Sequence changes in an antibody Fv against a Heyndrickxia acyl carrier protein

The starting design was an antibody Fv whose heavy and light chains sat together over an acidic, largely helical face of an acyl carrier protein from Heyndrickxia.

Target sequence: MELMMMRETISKENIRERVRDIVLNDFDDDPSEIKDDTLFVDDLGADWIDLSELAVELSDEFDLDIEEDEINKLVSIEKATDYIYEKQRKCREHLAIKLPRILEMRKQNKARG

Starting design: VH: EVQLVQSGAEVKKPGASVKVSCKASGYTFTNRRIHWVRQAPGQGLEWIGGININKRTAFYRRKFQGRVTMTADTSTSTVYMELSSLRSEDTAVYYCARFYYLLGSMEDYWGQGTLVTVSS VL: DVQVTQSPSSLSASVGDRVTITCRSSQSVSEFFGVSLLSWYLHKPGKAPQLLIYEASTRKSGVPDRFSGSGSGTDFTLTISSLQPEDFATYYCQQLDAYFYTFGQGTKVEIK

A model of the two together, with the target as the first chain:
């Protein structure tokens, strides 16, 4: 049951489009003026609460736990996408390491028996 | 530069409503959140609430919930605060304000104030 | 709603005096990257409030260094090391709590 709640591997492009949708909702600027490398602070004037809200929204969308000291990595659509992609990749790699060891232990138990 | 220009003074009777405007100019970020603060004669500053212009969501101090409505017209960069069921204790100077905080930097921009007088 | 209480409500002082004003919040003041989101304002009749201190202890650009702030958690202090004639005003602490901006009731500093 809980194993099925593990985040699926999703394409970086899928992540980008979902991040972009959230950002466009938050900033209500001309969508044609917001590019993947547009800076939330320097270009869009985001303040501390704007960045905090964005972190919460991204955490909810991608089922992540974004720490406060990682908010400063979410500086553009591109950088937020990179961060989310890496965060999900690390979760996938952690499970992948455990699964082969479980299978090896099962082989050892069979050989004894 | 960033400026907040408010509508003129108002004189109202108890039970009426008042609607004060606040026109922002400058960067588009000045349209993100506008707050309202009042000061009654002989009293301190009292935060009333604010509005996130982009998300069109308002947040009010509990004391004013049900009597205040904040709205925005993004085409004119203008926010409005409407206070209903006026009483004599609502007599005050009402300010709109823009606050910007990010680590190491804080800016505040205040309107000139609008005197609202409620008298019977 | 968060309650913010200043002490004293008023005081009389002379030019050159050291003045200390305290601010107490009913709950721990929010932090962002380890700094407290607590500000101090000066307000004179007929003028808009003027920001003095933010992040509990950071002076706004152009504010004289006789103004200093300190504190954390629920208790904060504004100190004016040597009161000047232009410092007779009402002082407010202000707490940022997400979207909410809560002012203390004010401390009026009057000439003795």
């Amino acid at each position: 049951m809980e194993l099925m709640m593990m985040r699926e591997t999703i394409s970086k492009e899928n992540i980008r489009e979902r991040v972009r949708d959230i950002v466009l909702n938050d900033f209500d600027d001309d969508p044609s003026e917001i590019k993947d490398d547009t800076l939330f602070v320097d270009d869009l004037g985001a303040d501390w609460i704007d960045l905090s809200e964005l972190a919460v929204e991204l955490s909810d969308e991608f089922d992540l736990d974004i720490e406060e000291d990682e908010i400063n990595k979410l500086v553009s659509i591109e950088k937020a996408t990179d961060y989310i992609y890496e965060k999900q990749r690390k979760c996938r790699e952690h499970l992948a390491i455990k699964l082969p060891r479980i299978l090896e232990m099962r082989k050892q138990n069979k050989a004894r028996g | 530069e960033v400026q907040l220009v408010q509508s003129g003074a108002e004189v109202k009777k108890p039970g009426a409503s008042v609607k004060v405007s606040c026109k922002a100019s400058g960067y588009t970020f000045t349209n993100r959140r506008i707050h309202w603060v009042r000061q009654a004669p002989g009293q301190g500053l009292e935060w009333i609430g604010g509005i996130n212009i982009n998300k069109r969501t308002a947040f009010y101090r509990r004391k004013f919930q049900g009597r205040v409505t904040m709205t925005a017209d993004t085409s004119t960069s203008t926010v409005y605060m409407e206070l209903s069921s006026l009483r004599s204790e609502d007599t005050a100077v009402y300010y709109c304000a823009r606050f910007y905080y990010l680590l190491g930097s804080m800016e505040d921009y205040w309107g000139q104030g609008t005197l609202v007088t409620v008298s019977s | 709603d968060v309650q913010v209480t200043q002490s004293p409500s008023s005081l009389s002082a002379s030019v050159g005096d050291r003045v200390t004003i305290t601010c107490r919040s009913s709950q721990s003041v929010s932090e962002f990257f380890g700094v407290s989101l607590l500000s101090w304002y000066l307000h004179k009749p007929g003028k808009a409030p003027q920001l003095l201190i933010y992040e509990a202890s950071t002076r706004k650009s152009g504010v004289p260094d006789r103004f200093s702030g300190s504190g954390s958690g629920t208790d904060f202090t504004l100190t004016i090391s040597s009161l000047q004639p232009e410092d007779f005003a009402t002082y407010y602490c202000q707490q940022l709590d997400a979207y909410f901006y809560t002012f203390g009731q004010g401390t009026k500093v009057e000439i003795k």

All structures and binding outcomes described here were computed, not measured. Residues are numbered sequentially along each chain rather than by an antibody scheme.

The heavy chain supplied positive charge: Arg32 paired with target Asp29, Arg33 with target Asp47 and Asp50, and Lys55 with target Asp26, Glu53 and Glu57. Target Trp48 was surrounded by heavy Tyr101 and Leu102 and light Phe32, Leu37 and Leu96, while light Tyr99 lay against target Ile49 and Glu53. Each variant was compared with its parent, the best design up to that point.

Light F33L, in CDR-L1, left predicted affinity essentially unchanged. Leucine kept the backbone hydrogen bond and packing with target Glu68 but lost the contact with Asp69, which apparently contributed little. The change was not retained.

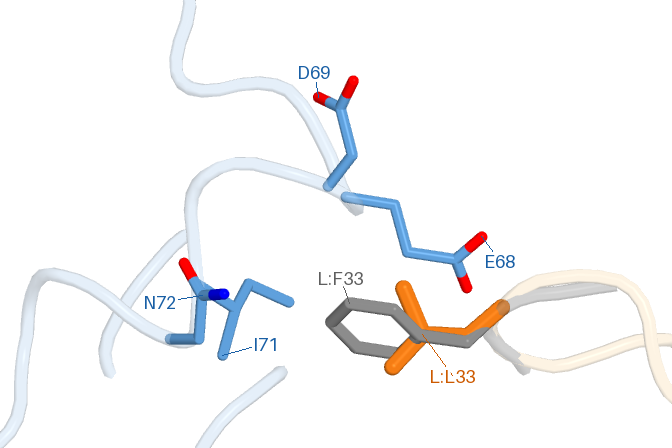
Light F33L near target Glu68, Asp69 and Asn72, with the old side chain gray, the new one orange and target residues blue. Dashes in these pictures mark polar contacts in a single prediction; the text follows the consensus of the predictions, so the two can differ.

Combining heavy Y101F with light S30P and F33L gave a much lower predicted affinity, and no reliable binding arrangement was found. Heavy Tyr101, in CDR-H3, had held target Trp48 through packing and a backbone hydrogen bond, whereas light Ser30 had no consistent contact. Since F33L alone was neutral, the missing hydroxyl or a proline constraint on CDR-L1 was the likelier cause.

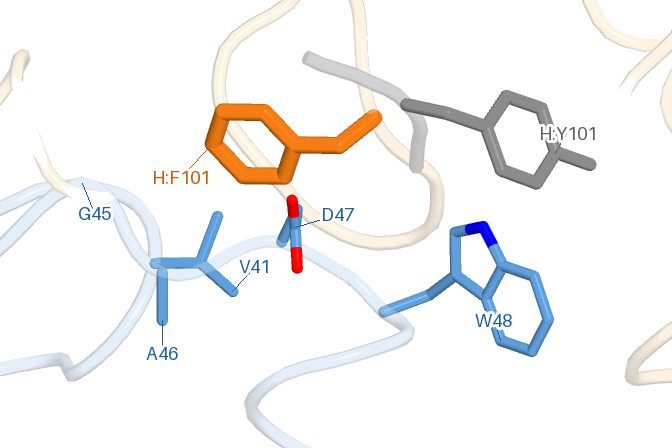
Heavy Y101F beside target Val41 and Gly45 through Trp48.

Heavy N31S with R33H, both in CDR-H1, was strongly disfavored by the calculation. Asn31 had not steadily engaged the target, but Arg33 had formed salt bridges with target Asp47 and Asp50 and rested against Ile49. The variant could not be placed with confidence. Losing those bridges may have mattered in this parent, although the changes were not separated.

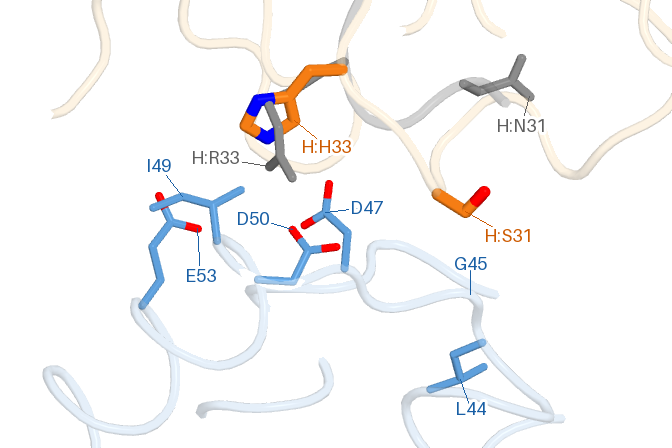
Heavy R33H and N31S, overlaid on the parent's pose near target Asp47, Ile49 and Asp50.

Predicted affinity was also far lower for heavy Y101F with light A98G, and the complex became uncertain. Light Ala98, in CDR-L3, had only grazed target Trp48 and Ile49. A second setback involving Y101F suggested a role for the hydroxyl, but the contacts did not explain it, since phenylalanine could make the same backbone bond.

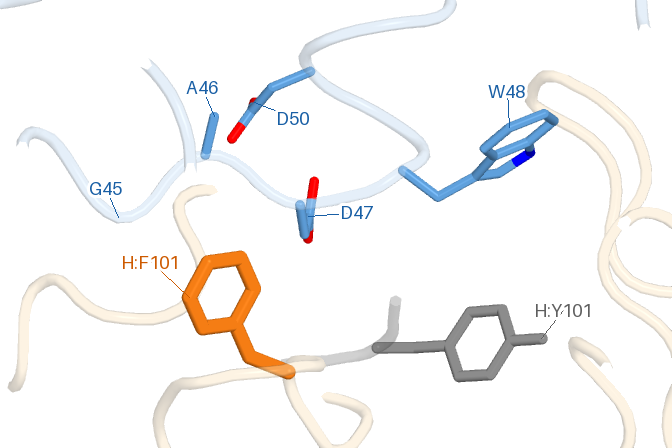
Heavy Y101F with target Asp47, Trp48 and Asp50.

Heavy L103P with light A98G and Y99L had higher predicted affinity and became the parent. The pose shifted, and light Gly98 formed a backbone hydrogen bond to target Trp48. Light Leu99 gave up the tyrosine's hydrogen bond to target Glu53 but fitted against Ile49, Ser52 and Glu53. Heavy Pro103 brushed target Val41, where leucine had made no steady contact.

Elsewhere, heavy Asn52 gained a hydrogen bond to target Glu53, heavy Tyr100 switched its bond from the backbone of target Ala46 to Gly45, and heavy Arg32 released target Asp29 and Leu44. Smaller CDR-L3 side chains may have allowed this reseating, but no single change could be credited.

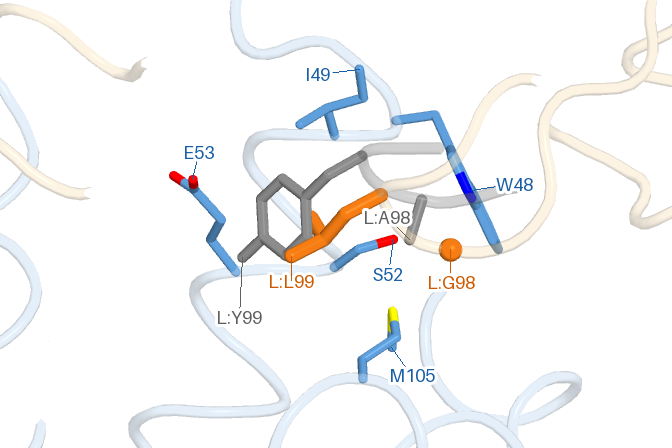
Light Y99L and A98G near target Trp48, Ile49, Ser52 and Glu53, with the earlier binder overlaid on the new pose.

The calculation strongly disfavored heavy R33A with light L96W and gave no dependable pose. Alanine could not replace arginine's salt bridges, which now reached target Glu53 as well as Asp47 and Asp50. Tryptophan may also have crowded target Trp48 and Ile49, where light Leu96 had fitted. Either change could have been responsible.

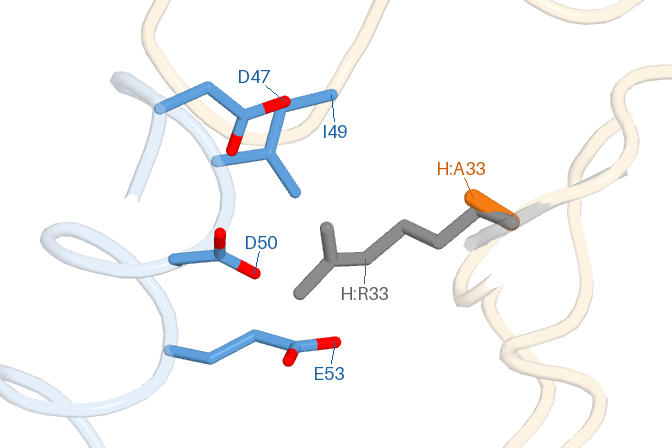
Heavy R33A, overlaid on the parent's pose beside target Asp47, Ile49, Asp50 and Glu53.

Light L99R alone lowered predicted affinity. Arginine still lay against target Ile49 and Glu53, but it lost Ser52 and formed no salt bridge, and closer contact between heavy Pro103 and target Val41 did not compensate. Fit seemed to matter more here than complementary charge.

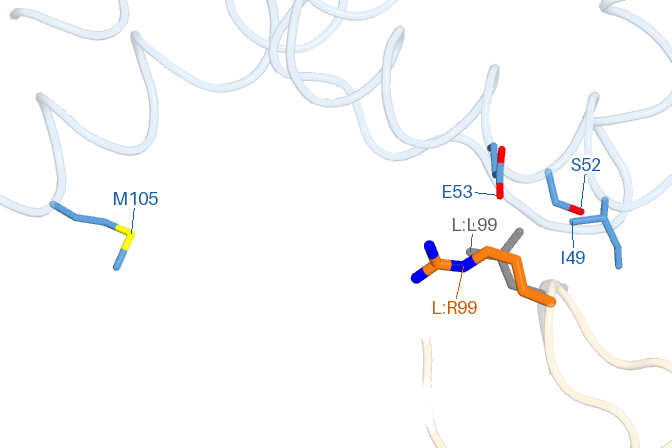
Light L99R with target Ile49, Ser52 and Glu53.

Heavy F99H with light Q27D made no appreciable difference to predicted affinity, and the parent was kept. Histidine, like phenylalanine, only skimmed target Asp47, and light position 27 had no steady contact in either form. Both sites appeared peripheral.

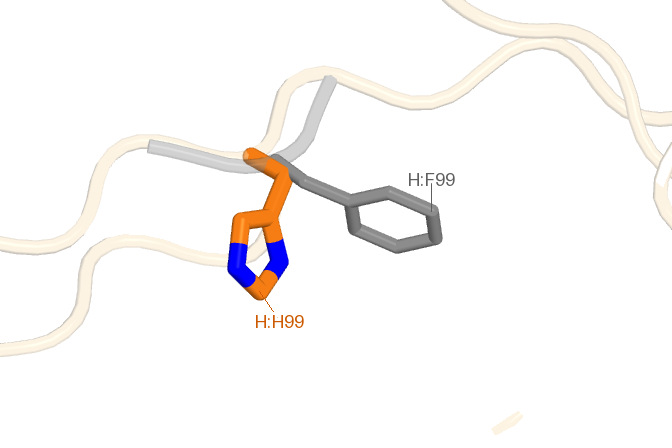
Heavy F99H, with no target residue close enough to be drawn.

With heavy R33I and light S30Y, predicted affinity was much lower, and the Fv had no well-defined placement. Isoleucine offered no polar group to target Asp47, Asp50 or Glu53. In this parent, light Ser30 nestled against target Trp48 and hydrogen-bonded to Glu68, in a space that may have been too tight for tyrosine. The two effects could not be distinguished.

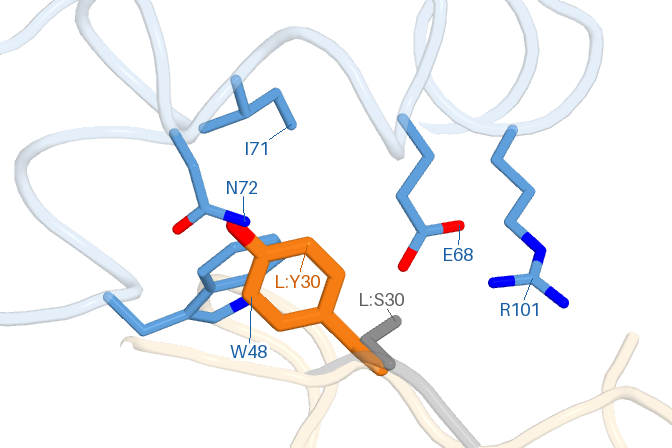
Light S30Y, overlaid on the parent's pose near target Trp48, Glu68 and Asn72.

Heavy R33K with light Y101I was favored by the calculation, and both changes were carried forward. Lysine retained salt bridges to target Asp50 and Glu53 and contact with Ile49, but released Asp47. Light Ile101 lost the tyrosine's contact with target Ile49. Meanwhile, heavy Tyr101 gained packing against that residue and backbone hydrogen bonds to target Asp47 and Trp48. Together, the slimmer side chains may have made room for CDR-H3.

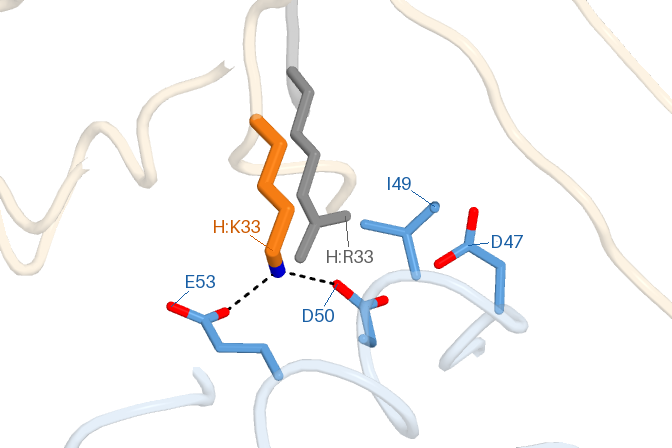
Heavy R33K among target Asp47, Ile49, Asp50 and Glu53.

Heavy K33H gave a higher predicted affinity and became the parent. Histidine exchanged the salt bridges for a hydrogen bond to target Glu53 and packing against Ile49 and Asp50. A compact polar ring apparently served better here than a full positive charge. The same histidine had fared badly alongside N31S in the starting design, so either that companion change or the different surroundings probably accounted for the contrast.

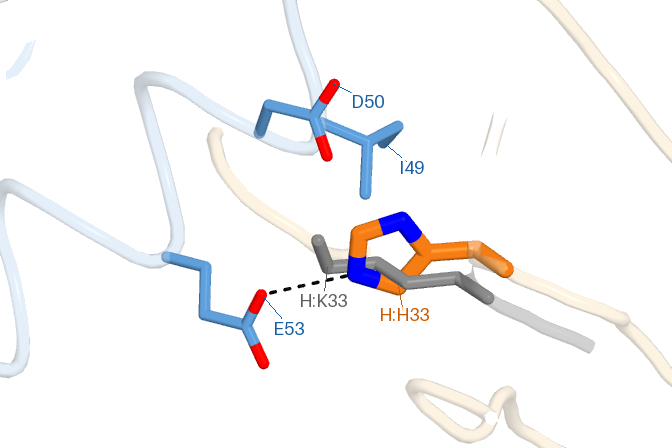
Heavy K33H beside target Ile49, Asp50 and Glu53.

Light L96D was heavily disfavored by the calculation, leaving no credible model of the complex. Leucine had supplied a nonpolar surface for target Trp48. Aspartate probably both removed that packing and buried a negative charge against an already acidic target.

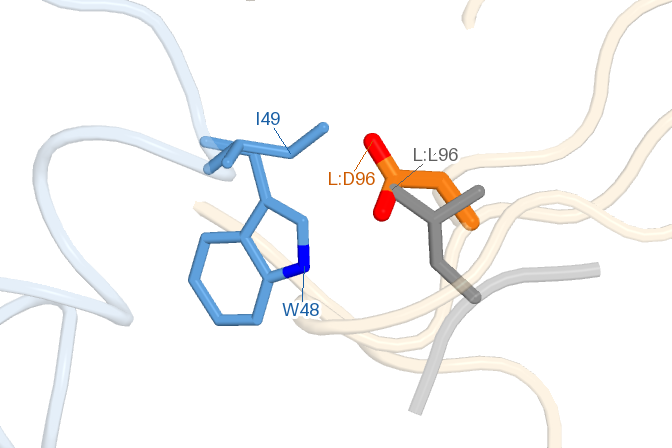
Light L96D, overlaid on the parent's pose next to target Trp48 and Ile49.

Light E31W, in CDR-L1, sharply lowered predicted affinity. The glutamate's backbone had hydrogen-bonded to target Asn72, whereas tryptophan made only glancing contact with Trp48. Its light-chain neighbors also lost interactions: Ser30 with target Trp48, Phe32 with target Asp47, and Phe33 its backbone bond to target Asn72. This pattern suggested that the bulky ring had displaced the loop.

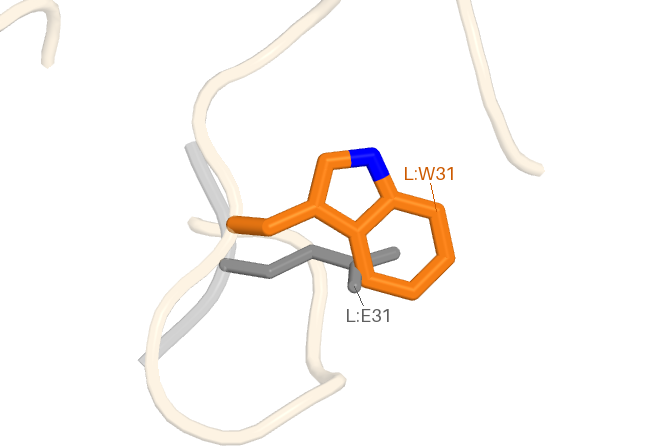
Light E31W, with no target residue within drawing range.

Predicted affinity held about level with heavy T30K, which was not adopted. Threonine had made marginal contact with target Gly45. Lysine formed a salt bridge with target Asp29, and heavy His33 gained packing against target Glu53. The new bridge may have been too exposed to water to contribute much.

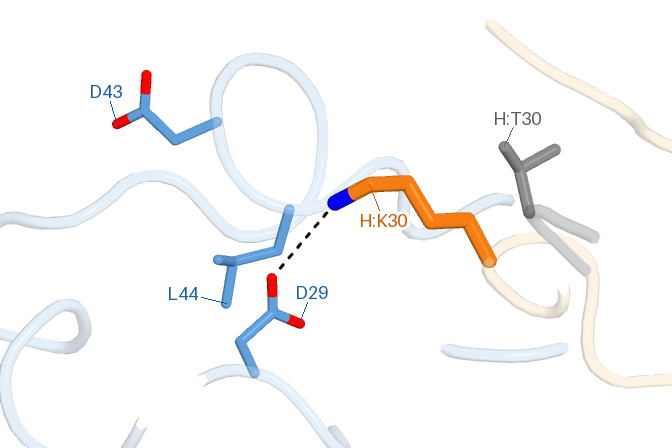
Heavy T30K near target Asp29, Asp43 and Leu44.

The best design overall was the variant produced by heavy K33H. Relative to the start, it carried heavy R33H and L103P and light A98G, Y99L and Y101I. Its predicted affinity was far higher, and its interface was modelled with confidence.

Final design: VH: EVQLVQSGAEVKKPGASVKVSCKASGYTFTNRHIHWVRQAPGQGLEWIGGININKRTAFYRRKFQGRVTMTADTSTSTVYMELSSLRSEDTAVYYCARFYYLPGSMEDYWGQGTLVTVSS VL: DVQVTQSPSSLSASVGDRVTITCRSSQSVSEFFGVSLLSWYLHKPGKAPQLLIYEASTRKSGVPDRFSGSGSGTDFTLTISSLQPEDFATYYCQQLDGLFITFGQGTKVEIK

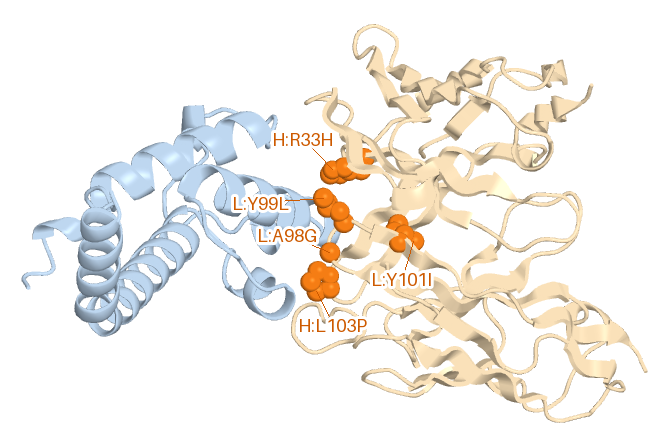
The final complex, with the target pale blue, the binder pale orange and side chains that differ from the start shown as orange spheres.

Taken together, the predictions favored a binder that enclosed target Trp48 and Ile49 with nonpolar side chains and backbone hydrogen bonds. Light Phe32, Leu37, Leu96 and Leu99 and heavy Tyr101 provided the packing, while the backbones of heavy Tyr101 and light Gly98 bonded to Trp48. Light Phe33 and heavy Pro103 extended the cover to target Val41, and light Ser30 and Glu31 tied CDR-L1 to target Glu68 and Asn72. The surrounding acids were met by polar heavy-chain residues: His33, Asn52 and Thr57 at target Glu53, Arg32 at target Asp50, and Lys55 at target Asp26 and Glu57.

The calculation disfavored aspartate at light 96, arginine at light 99 and a bulky ring at light 31. Nonpolar residues at heavy 33, phenylalanine at heavy 101, tryptophan at light 96 and proline or tyrosine at light 30 also appeared only in disfavored variants, though never alone. Despite the target's acidity, added positive charge brought no predicted gain, and close fit with well-placed hydrogen bonds appeared to count for more.